User: How does this 63-residue minibinder sit on its target, gluconokinase from Pseudomonadota?

Target sequence: MIVVIMGVCGSGKTSVGQALANRLGWQFFDADDFHPPANVAKMATGVALTDEDREPWLDRLATEMRAVDQQRRHAVLACSALKESYRQRIARGLQEPGPEGDGGAEFRIVYLKGDAKTIEPRLALRSGHFMPSSLLASQFAALEEPDDAMVIDIRQTTEAQAAQIAAALHSTV

Starting design: MTPDEIYERAGRQFEALYMKYSGLLRAAQGAGDPAETERAAREYLAKFRVLKRRTLRLEEAAQ

A model of the two together, with the target as the first chain:
Amino acid sequence: MIVVIMGVCGSGKTSVGQALANRLGWQFFDADDFHPPANVAKMATGVALTDEDREPWLDRLATEMRAVDQQRRHAVLACSALKESYRQRIARGLQEPGPEGDGGAEFRIVYLKGDAKTIEPRLALRSGHFMPSSLLASQFAALEEPDDAMVIDIRQTTEAQAAQIAAALHSTV
Amino acid sequence: MTPDEIYERAGRQFEALYMKYSGLLRAAQGAGDPAETERAAREYLAKFRVLKRRTLRLEEAAQ
Repeated sequence: MIVVIMGVCGSGKTSVGQALANRLGWQFFDADDFHPPANVAKMATGVALTDEDREPWLDRLATEMRAVDQQRRHAVLACSALKESYRQRIARGLQEPGPEGDGGAEFRIVYLKGDAKTIEPRLALRSGHFMPSSLLASQFAALEEPDDAMVIDIRQTTEAQAAQIAAALHSTV
Repeated sequence: MTPDEIYERAGRQFEALYMKYSGLLRAAQGAGDPAETERAAREYLAKFRVLKRRTLRLEEAAQ
């Protein structure tokens, strides 16, 4: 099973994702670690990435998730994954689950939902992100909220969010 | 350290890291120096990863 923790910068993806992985005994991946140097340079100068900039990054993430699945292991991936096409590209090449989630690797989206007034004061405290707070508005503008995701309220503690996610994963096995 | 002290210190450290490397990257790009641009970007990512892991460890220990 691959679980993606998604949301805008400052939503707590890394903290919640790490806490969930620790609770489950799963591998943890931070998508920010996989950006090519050109993307890092853009973000460090306050320039938003284009879809073309994201392609090699998303393909690298898909390769990493396929490797986990081929080893019959589980992982948590912290990734902004703001558009449906990005989420689909990461899931590319994973075994499709059966009609009722049986057989093959499962791909689950967890959406850490918060508004700008909840997230803005937290940016430096929770995300530790490449991107300055001035790009938060562009992230909300790019966000395509997932239709088929577990929605988590970021006003909860990191541990409460991780516990809620873990409980929901057990109820759908 | 308390969780609030950890996060406040981490926020200042991340901002300082960002300001340093945004300056270096803008200077390298303005000089048309792609080798320096790549070097600075790789160094920023490496230092960012270290700071992020340290902050997470301090957060874990404070619980």

Model: Two binder helices lie against the enzyme. On the first, Tyr7 touches target Leu125, while Tyr18 and Arg26 hydrogen-bond to the target backbone from Ala44 to Gly46. The second covers target Pro37, Val40 and Phe130, and its Arg49 and Lys52 form salt bridges with the target's acidic patch of Asp30, Asp32 and Asp33. All structures and binding effects here are predicted, not measured.

User: The first step is p.Leu45Phe, where the binder's second-helix leucine rests on target Val40 and Phe130. Characterise the binding outcome.

Model: Predicted binding is impaired, so the starting design remains the incumbent, the best design so far. The variant cannot be placed reliably on the target. The ring may be too bulky for the space that leucine fills.

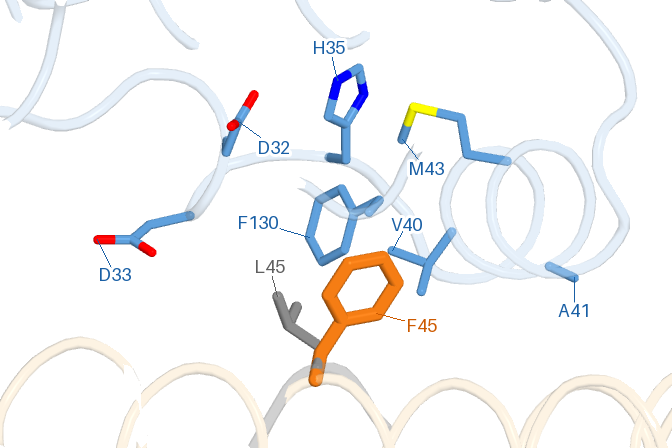
Binder p.Leu45Phe, laid onto the earlier pose near target Val40 and Phe130, with the old side chain gray, the new one orange and target residues blue. In every panel, a dashed line is a polar contact in that particular model; a bond that most other predictions lack is treated as absent in the text.

User: Binder Tyr7, on the first helix, leans on target Leu125. Could p.Tyr7Glu cost the binder some of its grip?

Model: No, the predicted grip tightens greatly, and this variant becomes the incumbent. Glu7 touches target Leu125 and Arg126, and binder Leu56 gains a contact with target Gln18. A negative side chain probably suits the positive charge of the nearby arginine.

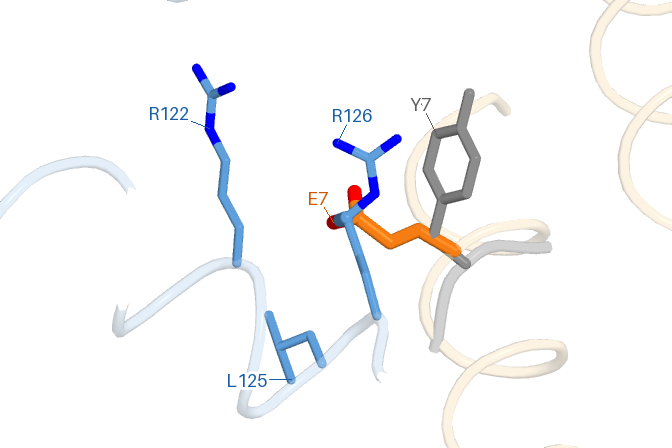
Binder p.Tyr7Glu beside target Arg122, Leu125 and Arg126.

User: Binder Glu38, on the second helix, lies against target Pro37. How does p.Glu38Trp fare compared with the incumbent?

Model: It is predicted to fare far worse and is dropped. Trp38 still touches that proline, and binder Arg49 gains a hydrogen bond to the backbone of target Asp33, so the contacts do not explain the loss.

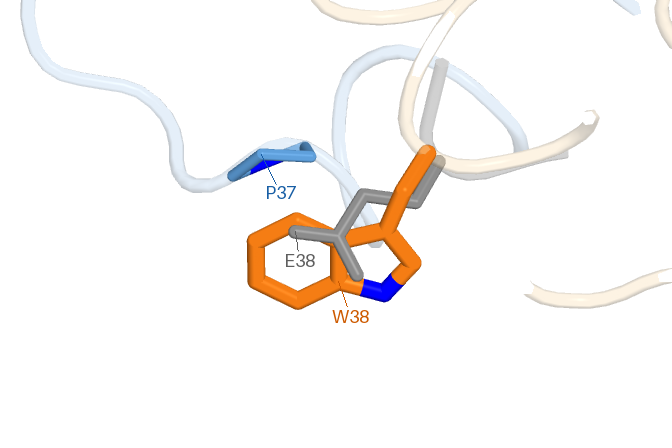
Binder p.Glu38Trp beside target Pro37.

User: In the incumbent, binder Leu45 touches target Asp33, Val40 and Phe130. What is the outcome of p.Leu45Phe in this background?

Model: Modelled binding is severely impaired, and leucine stays. Again no dependable bound arrangement emerges. Losses in both backgrounds suggest that this spot accommodates a branched aliphatic side chain better than a larger, rigid ring.

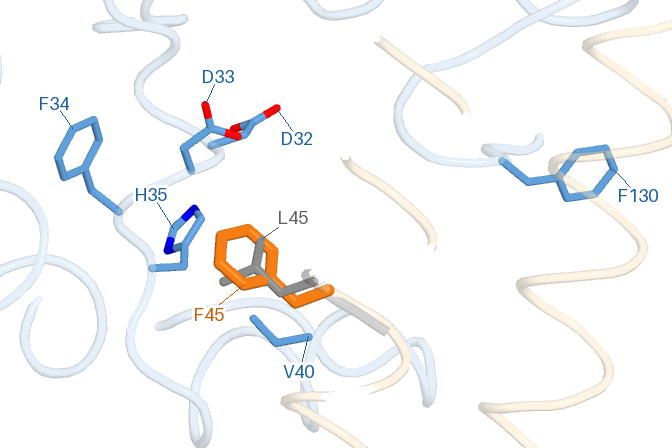
Binder p.Leu45Phe among target Asp33, His35, Val40 and Phe130.

User: Binder Leu25, on the first helix, contacts target Ala41. Could p.Leu25Met loosen the grip?

Model: Yes, the computed grip loosens greatly, so Leu25 is kept. Met25 reaches target Ala44 as well as Ala41, but extra contact need not mean a better fit. One possibility is that the more flexible methionine costs more to hold in place.

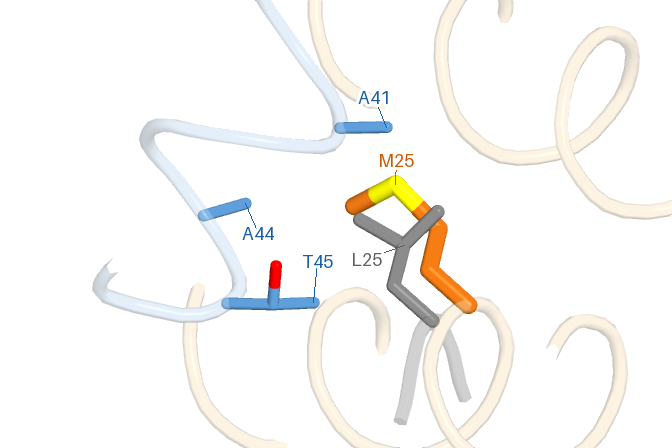
Binder p.Leu25Met near target Ala41, Ala44 and Thr45.

User: Binder Thr37, on the second helix, only grazes target Ala41. Briefly, how does p.Thr37Phe fare?

Model: Far worse in the prediction, and the incumbent stands. The variant's position on the target is uncertain, so it is only an inference that this edge of the interface lacks room for a ring.

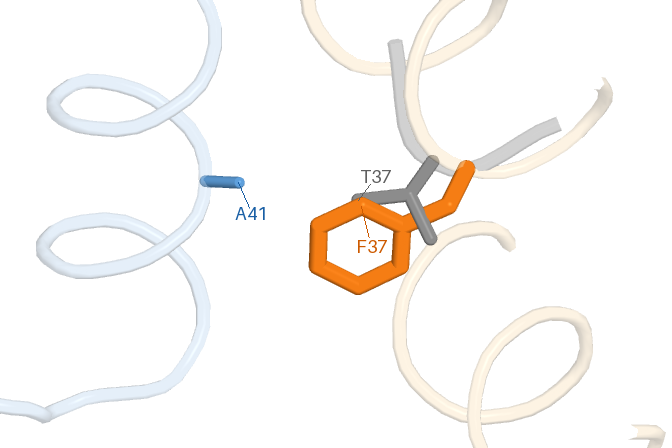
Binder p.Thr37Phe beside target Ala41.

User: Binder Arg49, on the second helix, lies against target Asp33 and forms a salt bridge with it. Characterise the outcome of p.Arg49Ile.

Model: Predicted binding is much improved, and Ile49 joins Glu7 in the incumbent. It still touches target Asp33, without the salt bridge. Binder Gln63 gains contact with target Glu159, while binder Phe14 loses target Gly128, and binder Tyr44 and Leu45 lose target Phe130. This suggests that the binder settles differently around the shorter side chain. A surface salt bridge can also be worth little, since both charges give up water to form it.

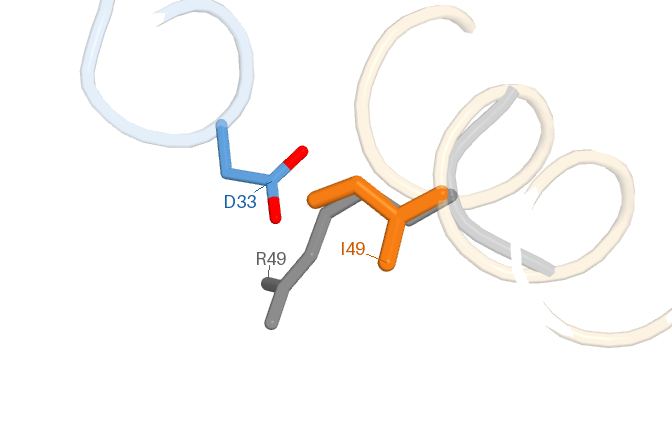
Binder p.Arg49Ile beside target Asp33.

User: Neighbouring binder Phe48 starts out against target Gly128, His129 and Phe130, but has no lasting target contact in the incumbent. Could p.Phe48Met cost some grip?

Model: No, the modelled grip tightens, and the replacement is carried forward. Met48 has no consistent target partner either, so direct contacts do not account for the gain. It may ease packing within the binder.

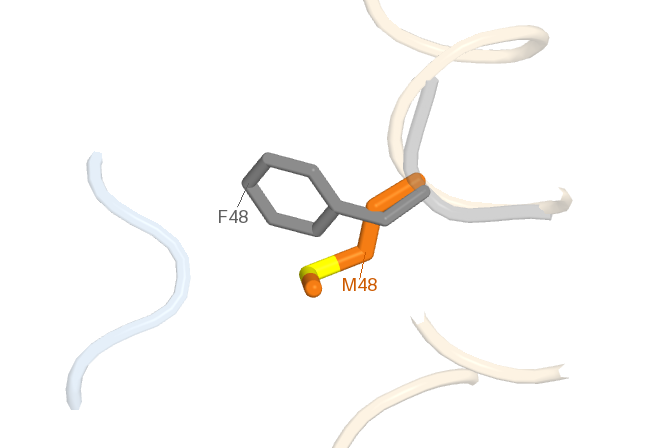
Binder p.Phe48Met, with no target residue close enough to draw.

User: Binder Tyr18, on the first helix, touches target Ala44 and Phe130 and hydrogen-bonds to that alanine's backbone. How does p.Tyr18Arg compare with the incumbent?

Model: It is expected to fare about equally, so tyrosine stays. Arg18 keeps only the contact with target Phe130, and both it and binder Ser22 lack the incumbent's hydrogen bonds to target Ala44. Those bonds may contribute little, or something else may offset their loss.

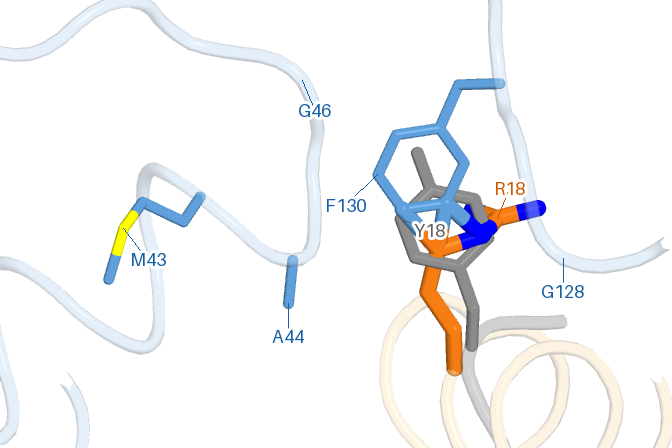
Binder p.Tyr18Arg near target Ala44, Gly46 and Phe130.

User: Binder Glu59, late in the second helix, hydrogen-bonds to target Ser15. Characterise the outcome of p.Glu59Leu.

Model: Computed binding is essentially unchanged, and the replacement is not adopted. Leu59 makes no persistent target contact, while binder Glu7 gains a salt bridge with target Arg126. The lost hydrogen bond seems dispensable, though the new bridge could be compensating.

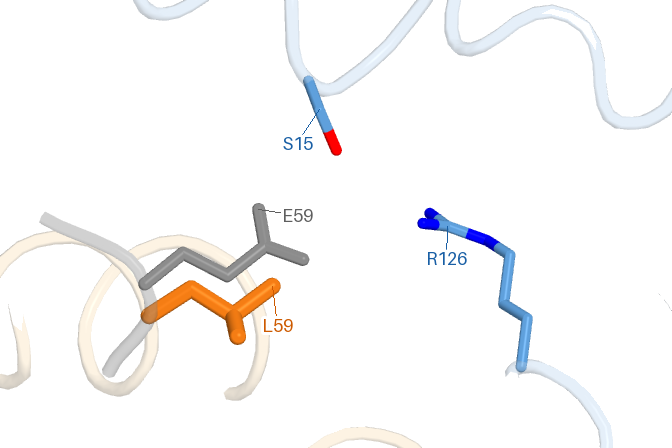
Binder p.Glu59Leu with target Ser15 and Arg126.

User: Next along that helix, binder Glu60 just brushes target Asn22. Could p.Glu60Asn weaken the grip?

Model: No, the predicted grip stays much as before, and Glu60 remains. Asn60 brushes the same residue, probably too lightly to matter. The bridge from binder Glu7 to target Arg126 appears here too, without evident benefit.

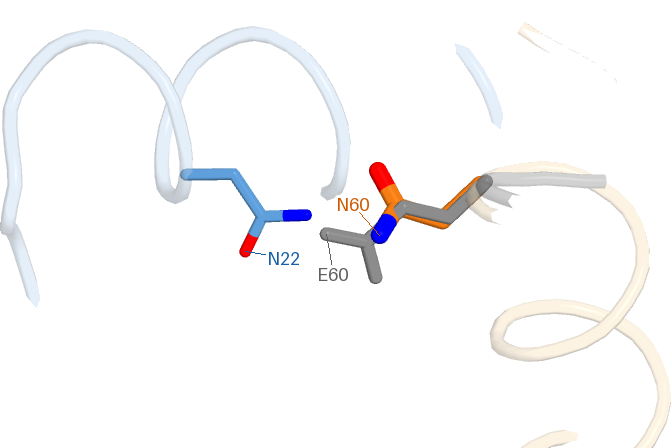
Binder p.Glu60Asn beside target Asn22.

User: Binder Glu15, on the first helix, has no regular partner on the target. How does p.Glu15Tyr fare?

Model: About equally, by prediction, so the incumbent holds. Tyr15 reaches target Phe130, but binder Gln63 loses target Glu159. The two changes may cancel, or both may be minor.

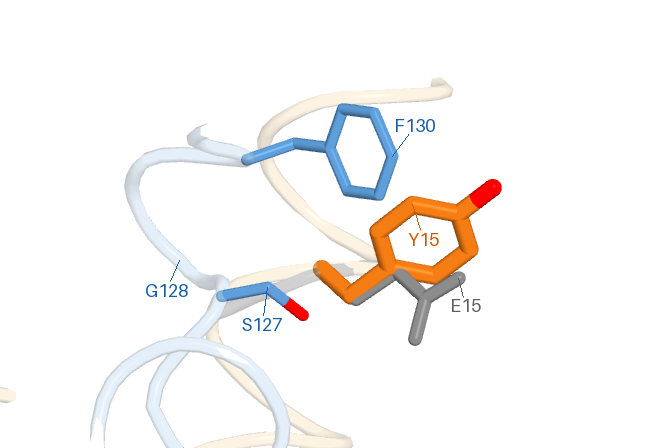
Binder p.Glu15Tyr near target Ser127, Gly128 and Phe130.

User: Binder Glu7 now rests on target Leu125. Characterise the outcome of the reversal, p.Glu7Tyr.

Model: Predicted binding is greatly impaired, and glutamate is retained. Tyr7 lies against target Arg126 instead of Leu125. This agrees with the earlier step at this position, and suggests that a smaller, acidic side chain suits the site better than a neutral ring.

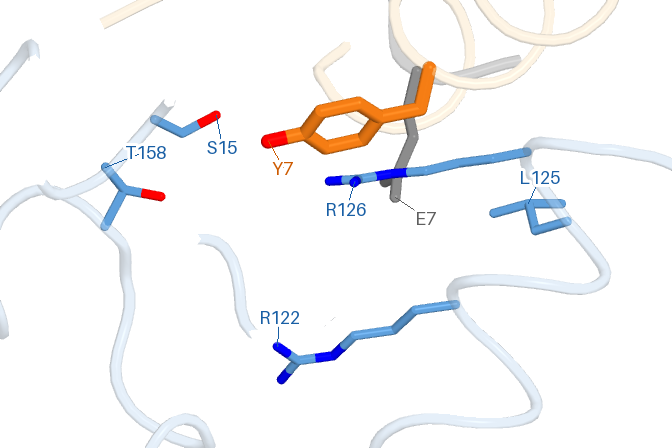
Binder p.Glu7Tyr near target Arg122, Leu125 and Arg126.

User: Binder Arg42, on the second helix, sits against target Pro37. Could p.Arg42Leu cost some grip?

Model: Yes, the modelled grip loosens sharply, so arginine stays. There is no trustworthy placement from which to read new contacts. Arginine's reach or charge may help seat this helix, and leucine offers neither.

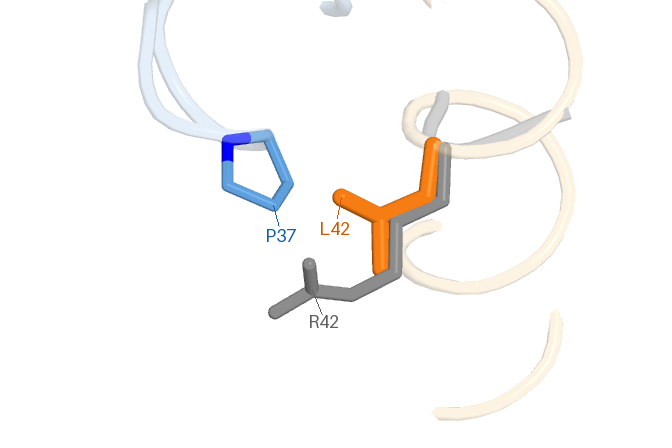
Binder p.Arg42Leu, laid onto the earlier pose beside target Pro37.

User: Returning to binder Glu15, still without a stable target contact, how does p.Glu15Phe fare against the incumbent?

Model: It is predicted to fare about equally and is not kept. Phe15 touches target Gly128, and binder Gln63 again loses target Glu159. Either aromatic residue can apparently reach the nearby target loop without a net gain.

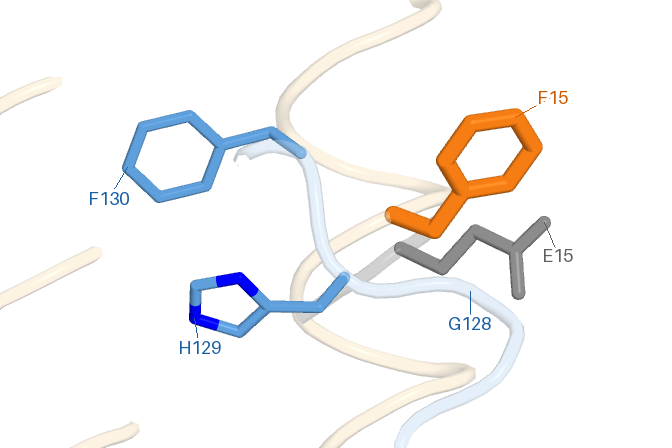
Binder p.Glu15Phe near target Gly128, His129 and Phe130.

User: Binder Phe14, on the first helix, now only skims target Gly128. Characterise the outcome of p.Phe14Met.

Model: Expected binding is about the same, so Phe14 stays. Met14 makes only a glancing contact with target Arg126, which suggests that neither side chain carries much of the interface.

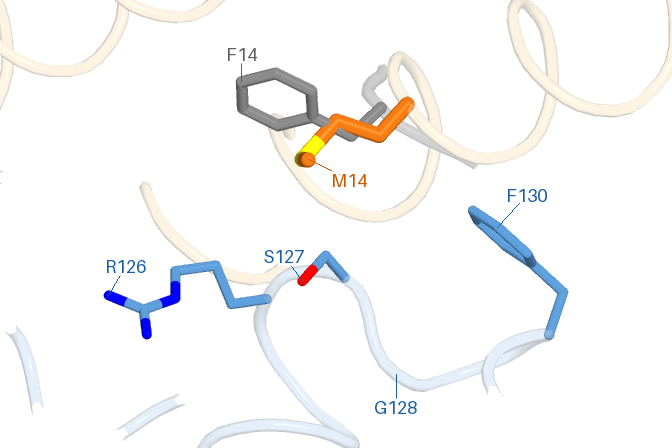
Binder p.Phe14Met near target Arg126, Gly128 and Phe130.

User: Which design ranks best overall?

Model: The one combining p.Tyr7Glu, p.Arg49Ile and p.Phe48Met. Its predicted binding is far better than the starting design's, and its interface is modelled with confidence.

Final design: MTPDEIEERAGRQFEALYMKYSGLLRAAQGAGDPAETERAAREYLAKMIVLKRRTLRLEEAAQ

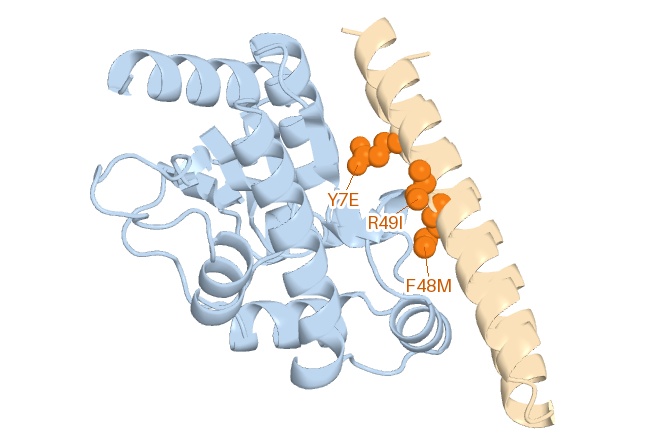
The whole final complex, with the target pale blue, the binder pale orange and the side chains that differ from the start as orange spheres.

User: What does this target want from a binder?

Model: The predictions favor glutamate over tyrosine at binder position 7, near target Leu125 and Arg126. They prefer compact, nonpolar isoleucine to arginine at 49, even beside target Asp33, and methionine to phenylalanine at 48, for reasons the contacts leave open.

They also favor keeping the binder residues around the target helix that bears Pro37, Val40 and Ala41: charged Glu38 and Arg42 against the proline, Leu45 against the valine, and Leu25 and small Thr37 by the alanine. Binder Arg26 hydrogen-bonds to the backbone of target Thr45, and binder Lys52 pairs with target Asp30 and Asp33, though no step tests either.

The replacements tried at binder positions 14, 15, 18, 59 and 60 make little predicted difference. What the predictions advise against, besides restoring Tyr7, is methionine at 25, leucine at 42, and bulky aromatic rings at 37, 38 or 45.